Q: The target is competence protein ComFB from Deferribacterales: MSKINIYDIDKIKNINEKRVWELLINFYEEHPEFCTCRDCVLDVAAITLNTIPPHYQVSDDISTAIKKISDEEILKVILEAAIRVSKYPHHI

The starting binder is a nanobody, numbered sequentially: QLQLVESGGGLVQAGGSMRLSCAASGSSSPFEEGWHRQAPGKQRELVAAIMKGIEGYDDSVKGRFTISRDNTKNTVYLQMNSLKVEDTAVYYCAREEEPNIDQLYWGQGTQVTVSS

Backbone model:
Amino acid sequence: MSKINIYDIDKIKNINEKRVWELLINFYEEHPEFCTCRDCVLDVAAITLNTIPPHYQVSDDISTAIKKISDEEILKVILEAAIRVSKYPHHI
Amino acid sequence: QLQLVESGGGLVQAGGSMRLSCAASGSSSPFEEGWHRQAPGKQRELVAAIMKGIEGYDDSVKGRFTISRDNTKNTVYLQMNSLKVEDTAVYYCAREEEPNIDQLYWGQGTQVTVSS
Repeated sequence: MSKINIYDIDKIKNINEKRVWELLINFYEEHPEFCTCRDCVLDVAAITLNTIPPHYQVSDDISTAIKKISDEEILKVILEAAIRVSKYPHHI
Repeated sequence: QLQLVESGGGLVQAGGSMRLSCAASGSSSPFEEGWHRQAPGKQRELVAAIMKGIEGYDDSVKGRFTISRDNTKNTVYLQMNSLKVEDTAVYYCAREEEPNIDQLYWGQGTQVTVSS
């Protein structure tokens, strides 16, 4: 039996995933000029999460050593991802 | 009635700089402002936007172009540095205003030509 195989990898979470999604909802409500189809929105979300510094942690209580990215910095990344996706939309 | 008037375009050599201006009249409450461009035979593309102090740029212009706003003159600028031949296009400013952010107002466009 592998010693580590009993550990639960689902305890490792990116704390910014829900945060990015909530900012995206507000972004699209305020910027109707960008396409809101599923593929475009998920591309913007994926680009955003891949662009901001990763912030994974094991404990819900611990987030002490890494400076938390600001909402303003996330919104800048979202805006630039939306600009990029607008040039290469996935819908027809 | 809101009117947007672009100025500052013209002919410039590659590597040069140019500043575009977009003056607005009749506006009260800008929500988002942007610069778009359309090169011959291509679709219009957004290259820079500013919303409540947050600036965003297309990858093709990042580091070379800077969008800014002068609230006292109700004017938005696009500073373009290190210009390339591929930056040749008609540049349009666009604006959304509160409370009707669904309506996008456009200027008439200004030609920028970058010669090699």

A: All structures and binding effects here are computed, not measured, and may be mistaken.

Q: The first design is A49L. In the binder's CDR2, A49 rests against target L79. Is it expected to bind less well than the starting sequence, our reference?

A: Yes, it is predicted to bind less well. No reliable pose emerges, but leucine may be too large for the space beside L79. The reference changes only when a design beats it.

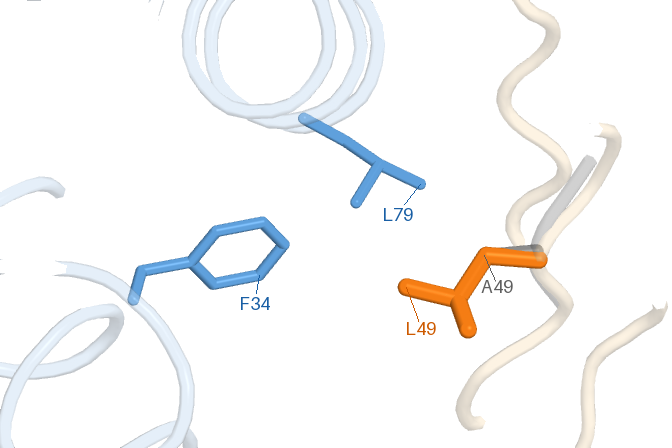
A49L near target F34 and L79, with the old side chain gray, the new one orange and target residues blue. Here and below, any dashes link polar atoms that lie close in one sampled model; the text goes by what most predictions agree on, which may be fewer bonds.

Q: In CDR1, E32 touches and hydrogen-bonds to target H31, close to the target's negative E33. CDR2's G56 grazes target K76, L79, E80 and I83. Where does E32L/G56A land relative to the reference?

A: Below it, in the prediction. The binder's placement is uncertain, and neither mutation can be singled out.

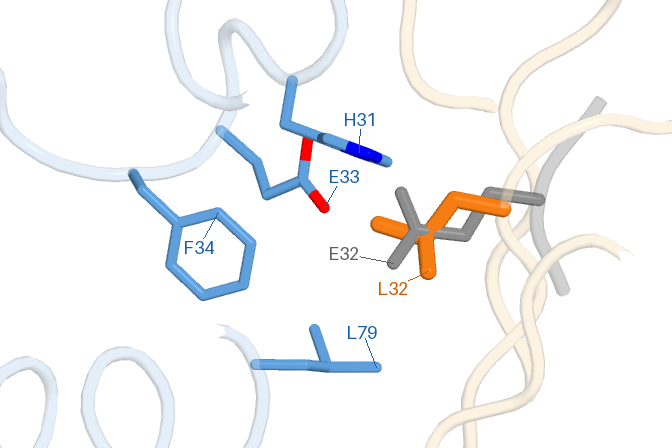
E32L with target H31, E33, F34 and L79.

Q: CDR2's I54 lies against target E72, L75 and K76, while CDR3's I101 brushes target E29, E30 and P32. Does I54Q/I101H strengthen the binder's hold?

A: No, predicted binding gets weaker, with no dependable pose. Polar glutamine may suit that helical surface less than isoleucine, though I101H could also contribute.

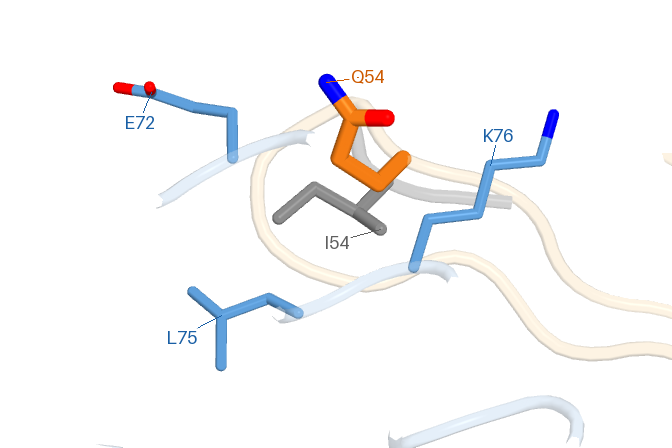
I54Q with target E72, L75 and K76.

Q: CDR2's Y57 makes a backbone hydrogen bond to target E80. True or false: Y57R would boost affinity.

A: False; predicted affinity goes down, and the pose is unresolved. Arginine could make the same backbone bond, so that contact doesn't explain the loss.

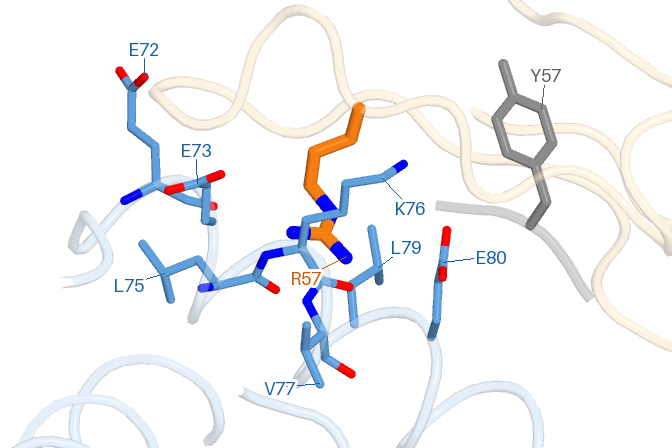
Y57R overlaid on the earlier pose, near target K76, L79 and E80.

Q: I'm deciding whether to order M51D/G56K. CDR2's M51 nestles against target F27 and H31, and G56 skims the target helix around L79. Does it bind better or worse?

A: Worse; expected binding drops. There is no trustworthy pose, but placing charges against partly hydrophobic surfaces is plausibly costly.

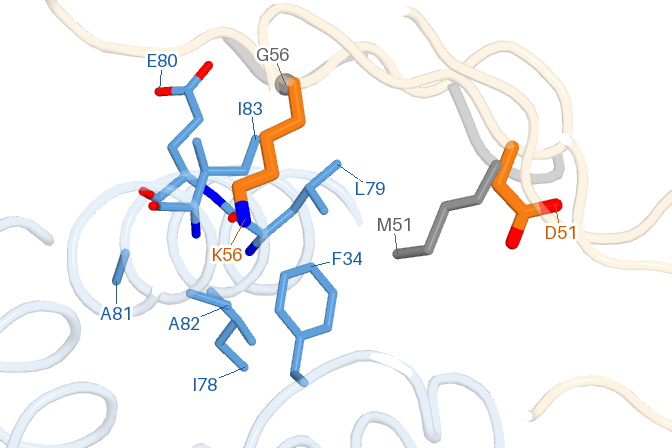
M51D/G56K overlaid on the earlier pose, near target F34, L79, E80 and I83.

Q: The binder's own E33, in CDR1, has no steady target contact, and G56 only faint ones. Quick question: does E33T/G56A improve binding?

A: No, it is predicted to bind worse. Without a settled pose, the contacts offer no explanation.

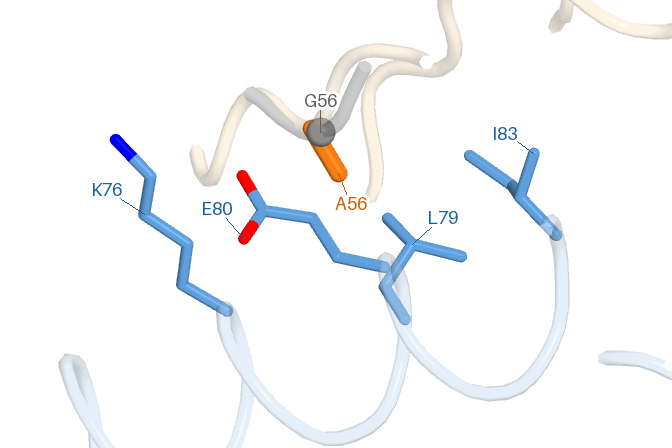
G56A with target K76, L79, E80 and I83.

Q: F31N/G56H changes that glycine along with CDR1's F31, which leans on target E30. Is it expected to bind less well than the reference?

A: Yes, predicted binding is weaker, and the binder can't be placed reliably. Lost aromatic packing, crowding at position 56, or both could be responsible.

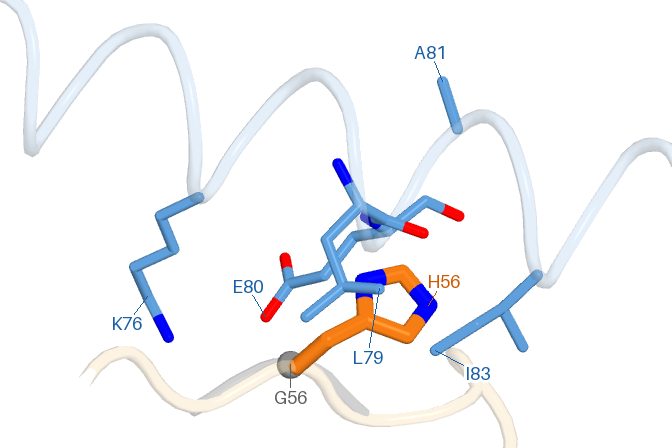
G56H overlaid on the earlier pose, near target K76, L79, E80 and I83.

Q: Where does G56A alone land, changing just the glycine that skims the target's L79 helix?

A: On par in predicted binding, so the reference stays. However, the pose changes, with A56 against target Y88, suggesting that even a methyl group fits poorly in the original arrangement.

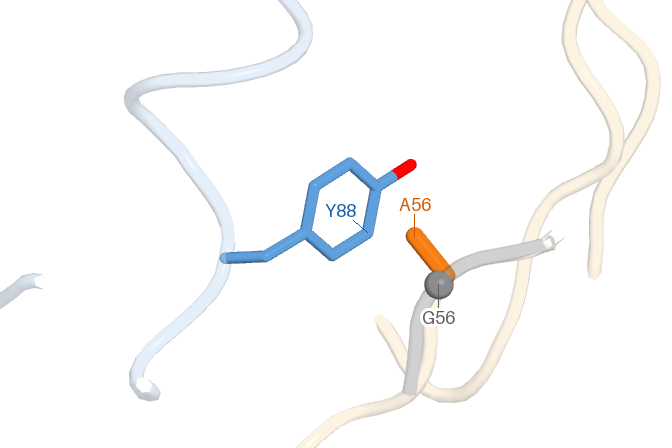
G56A near target Y88, with the old binder overlaid on the new pose.

Q: F31W/Y57K replaces the ring resting on target E30 and the residue whose backbone bonds to target E80. Does it strengthen the hold?

A: No, modelled binding gets weaker, with no clear pose. Together with Y57R, this hints that position 57 prefers tyrosine to a positive side chain, although F31W may share the blame.

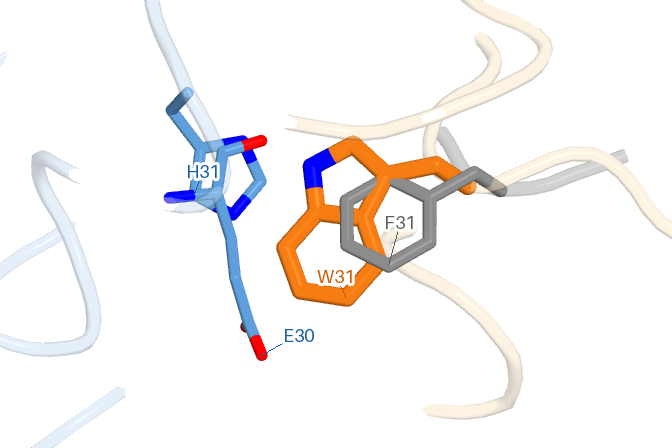
F31W overlaid on the earlier pose, near target E30 and H31.

Q: Binder I54 covers target E72, L75 and K76, and Y57 bonds to target E80. True or false: I54W/Y57N would boost affinity.

A: False; computed affinity falls, and the placement is doubtful. Tryptophan may be too bulky, or losing tyrosine may unsettle CDR2.

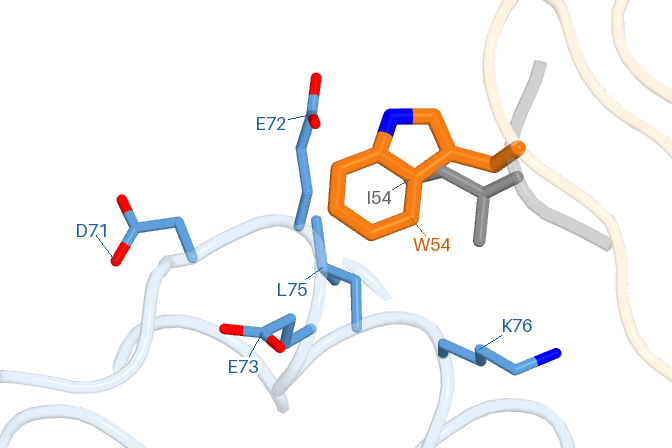
I54W overlaid on the earlier pose, near target E72, L75 and K76.

Q: I'm considering ordering E32K/I54L, which reverses the charge beside target H31 and E33 and reshapes the side chain on target L75. Better or worse?

A: Worse; predicted binding drops, without a convincing pose. Relieving charge repulsion is apparently not enough here, though I54L could be masking a benefit.

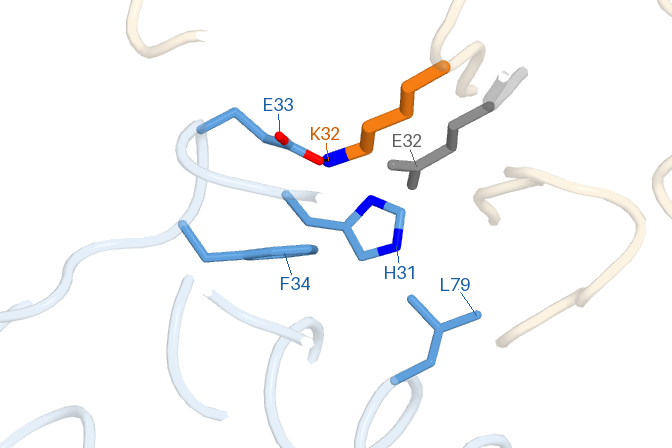
E32K with target H31, E33, F34 and L79.

Q: Quick question: does A49P, at the alanine touching target L79, improve binding?

A: No, it is expected to bind worse, and no firm pose emerges. Proline may distort the backbone. With leucine also losing, this looks like a snug site suited to alanine.

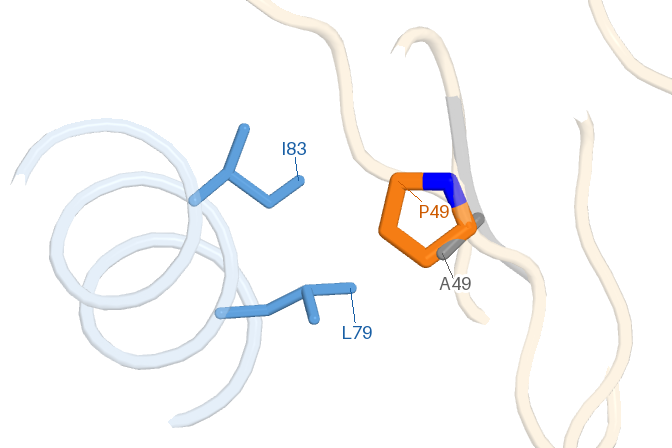
A49P overlaid on the earlier pose, near target L79 and I83.

Q: E32F removes the glutamate that hydrogen-bonds to target H31 and sits near target E33. Is it expected to bind less well than the reference?

A: No; it is predicted to bind far better, and this becomes the reference. F32 packs against target H31, E33 and F34. The ring probably covers this loop better while removing repulsion, outweighing the lost hydrogen bond.

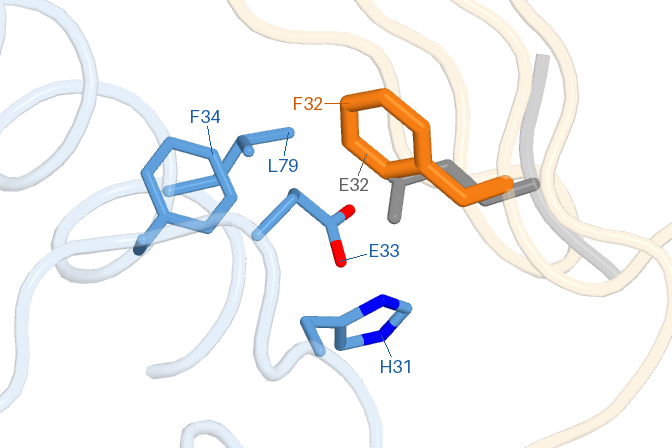
E32F with target H31, E33, F34 and L79.

Q: F32V puts a smaller side chain where that ring meets target H31, E33 and F34. Where does it land against the new reference?

A: Far below it, by prediction. V32 keeps only the H31 contact. Valine is also uncharged, so phenylalanine's reach and flat face seem to matter beyond charge removal.

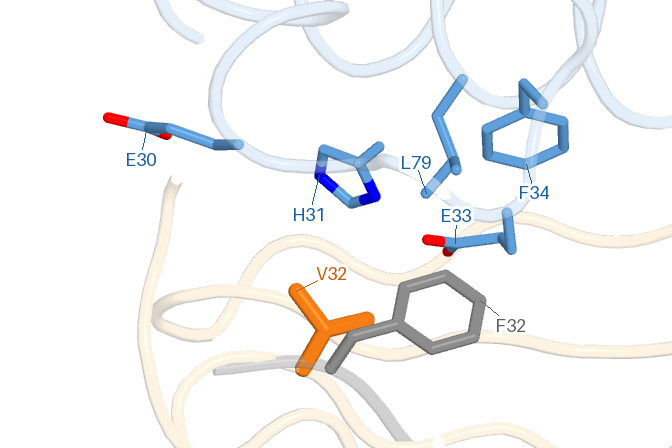
F32V with target H31, E33 and F34.

Q: In CDR3, N100 grazes target E29, E30 and P32, and I101 just reaches P32. Does N100K/I101L strengthen the hold?

A: No, predicted binding stays roughly where it was, and the reference stands. L101 settles against target E30, but K100 has no steady partner and binder D102 loses its packing on P32. These changes may cancel out.

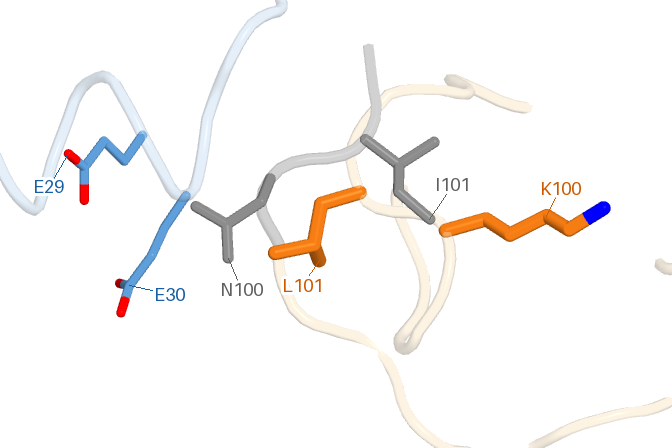
N100K/I101L near target E29 and E30, with the old binder overlaid on the new pose.

Q: CDR3's E96 hydrogen-bonds to target H31 near the like-charged target E33, while G56 still skims the L79 helix. True or false: G56A/E96D would boost affinity.

A: False; predicted affinity falls steeply, leaving no reliable pose. Aspartate keeps the negative charge with less reach, and alanine may crowd the helix, but their shares are unclear.

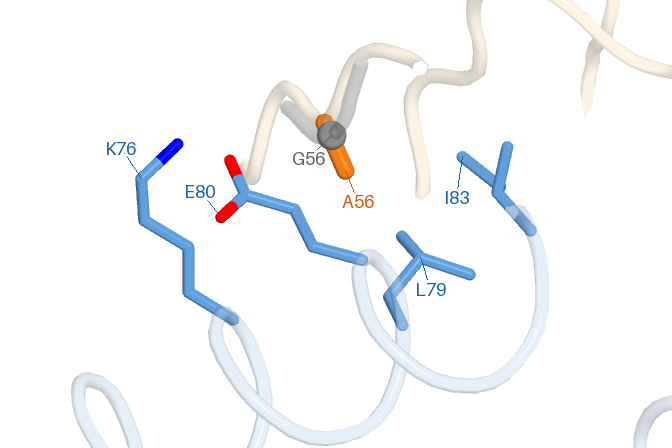
G56A beside target K76, L79, E80 and I83.

Q: Suppose I order G56L/P99G, changing that glycine and the CDR3 proline resting on target E30. Does it bind better or worse?

A: Far worse, as modelled. The binder shifts, putting L56 against target Y88 and H90, while G99 makes a backbone hydrogen bond to target E80. As with G56A, the original pose may lack room for a side chain. Losing proline could also loosen CDR3.

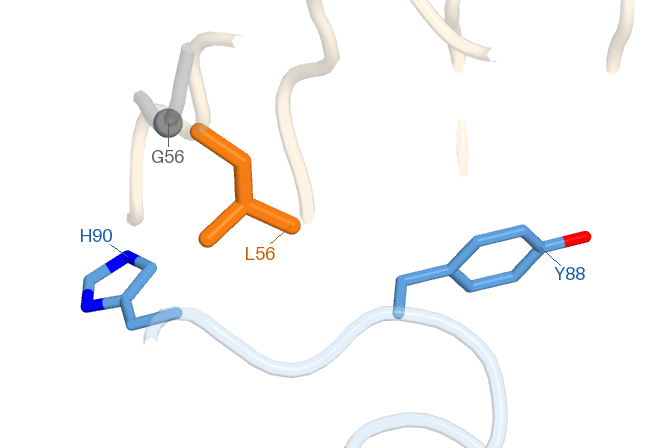
G56L near target Y88 and H90, with the old binder overlaid on the new pose.

Q: Binder E96 bonds to target H31 near target E33, and CDR3's D102 sits against target P32. Quick question: does E96K/D102G improve binding?

A: Yes, predicted binding goes up, and both mutations join E32F in the reference. K96 packs against target E33, forms a salt bridge with it and hydrogen-bonds to the backbone of target E30. G102 only brushes target P32 and E33. Binder N100 gains a backbone-to-backbone hydrogen bond with E30, while M51 loses contact with target L75. Turning repulsion into attraction is a likely reason, though D102G's part isn't isolated.

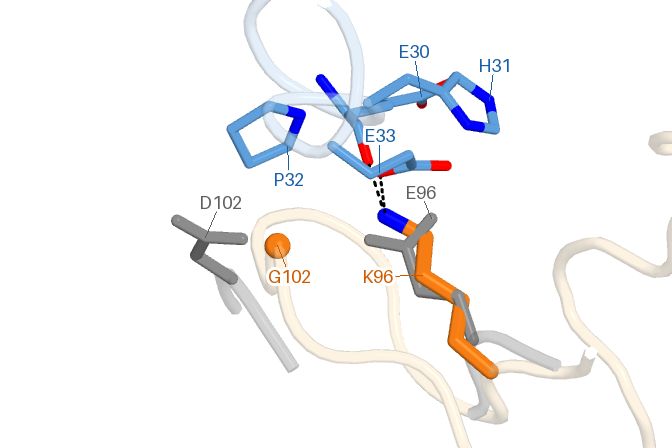
E96K/D102G with target E30, H31, P32 and E33.

Q: Binder F32 now rests on target H31 and F34, and N100 has that backbone bond to E30. Is F32W/N100D expected to bind less well than the reference?

A: Yes, predicted binding is much weaker. W32 packs only against H31, and D100 has no steady contact. K96 loses its packing on target E33, as does P99 on target E30. Tryptophan may fit the loop poorly, and the target's glutamates may repel aspartate.

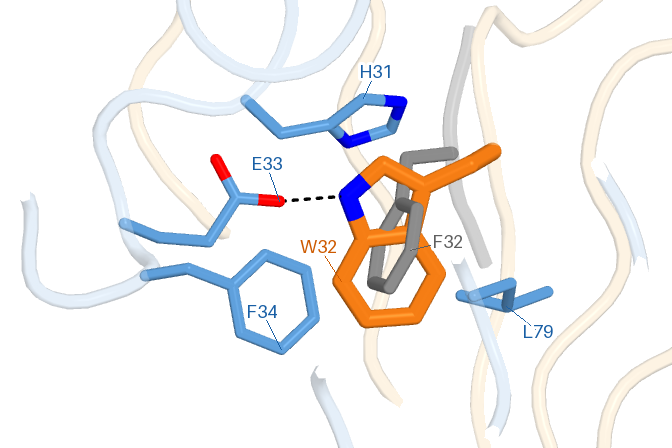
F32W with target H31, E33, F34 and L79.

Q: Which design is best overall?

A: E32F/E96K/D102G, which has a confidently modelled interface and is predicted to bind far better than the start: QLQLVESGGGLVQAGGSMRLSCAASGSSSPFFEGWHRQAPGKQRELVAAIMKGIEGYDDSVKGRFTISRDNTKNTVYLQMNSLKVEDTAVYYCARKEEPNIGQLYWGQGTQVTVSS

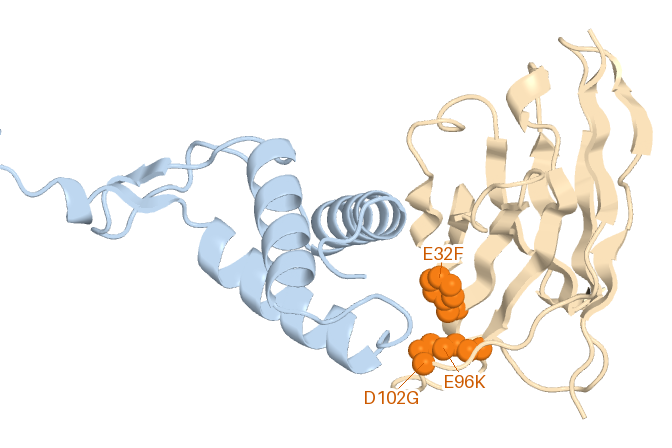
The whole final complex, with the target pale blue, the binder pale orange and side chains differing from the start as orange spheres.

Q: What does this target want from a binder?

A: At the target's H31–F34 loop, the predictions favor phenylalanine at binder position 32, and lysine at 96 facing target E33, together with glycine at 102. Nearby, binder F31, K52, P99 and N100 engage target E30.

Along the target's helices, they favor keeping small A49 against L79, hydrophobic M51 against F27 and L79, I54 against L75, glycine at 56 and tyrosine at 57, though M51 and I54 are varied only in pairs. Further contacts are modelled but untested: binder L46 packs against target F34 and I83, and salt bridges join binder E45 and D58 to target K87, and binder K62 to target E80.

The predictions argue against acidic residues facing target E33, shrinking F32 to valine, and adding bulk at 49 or 56.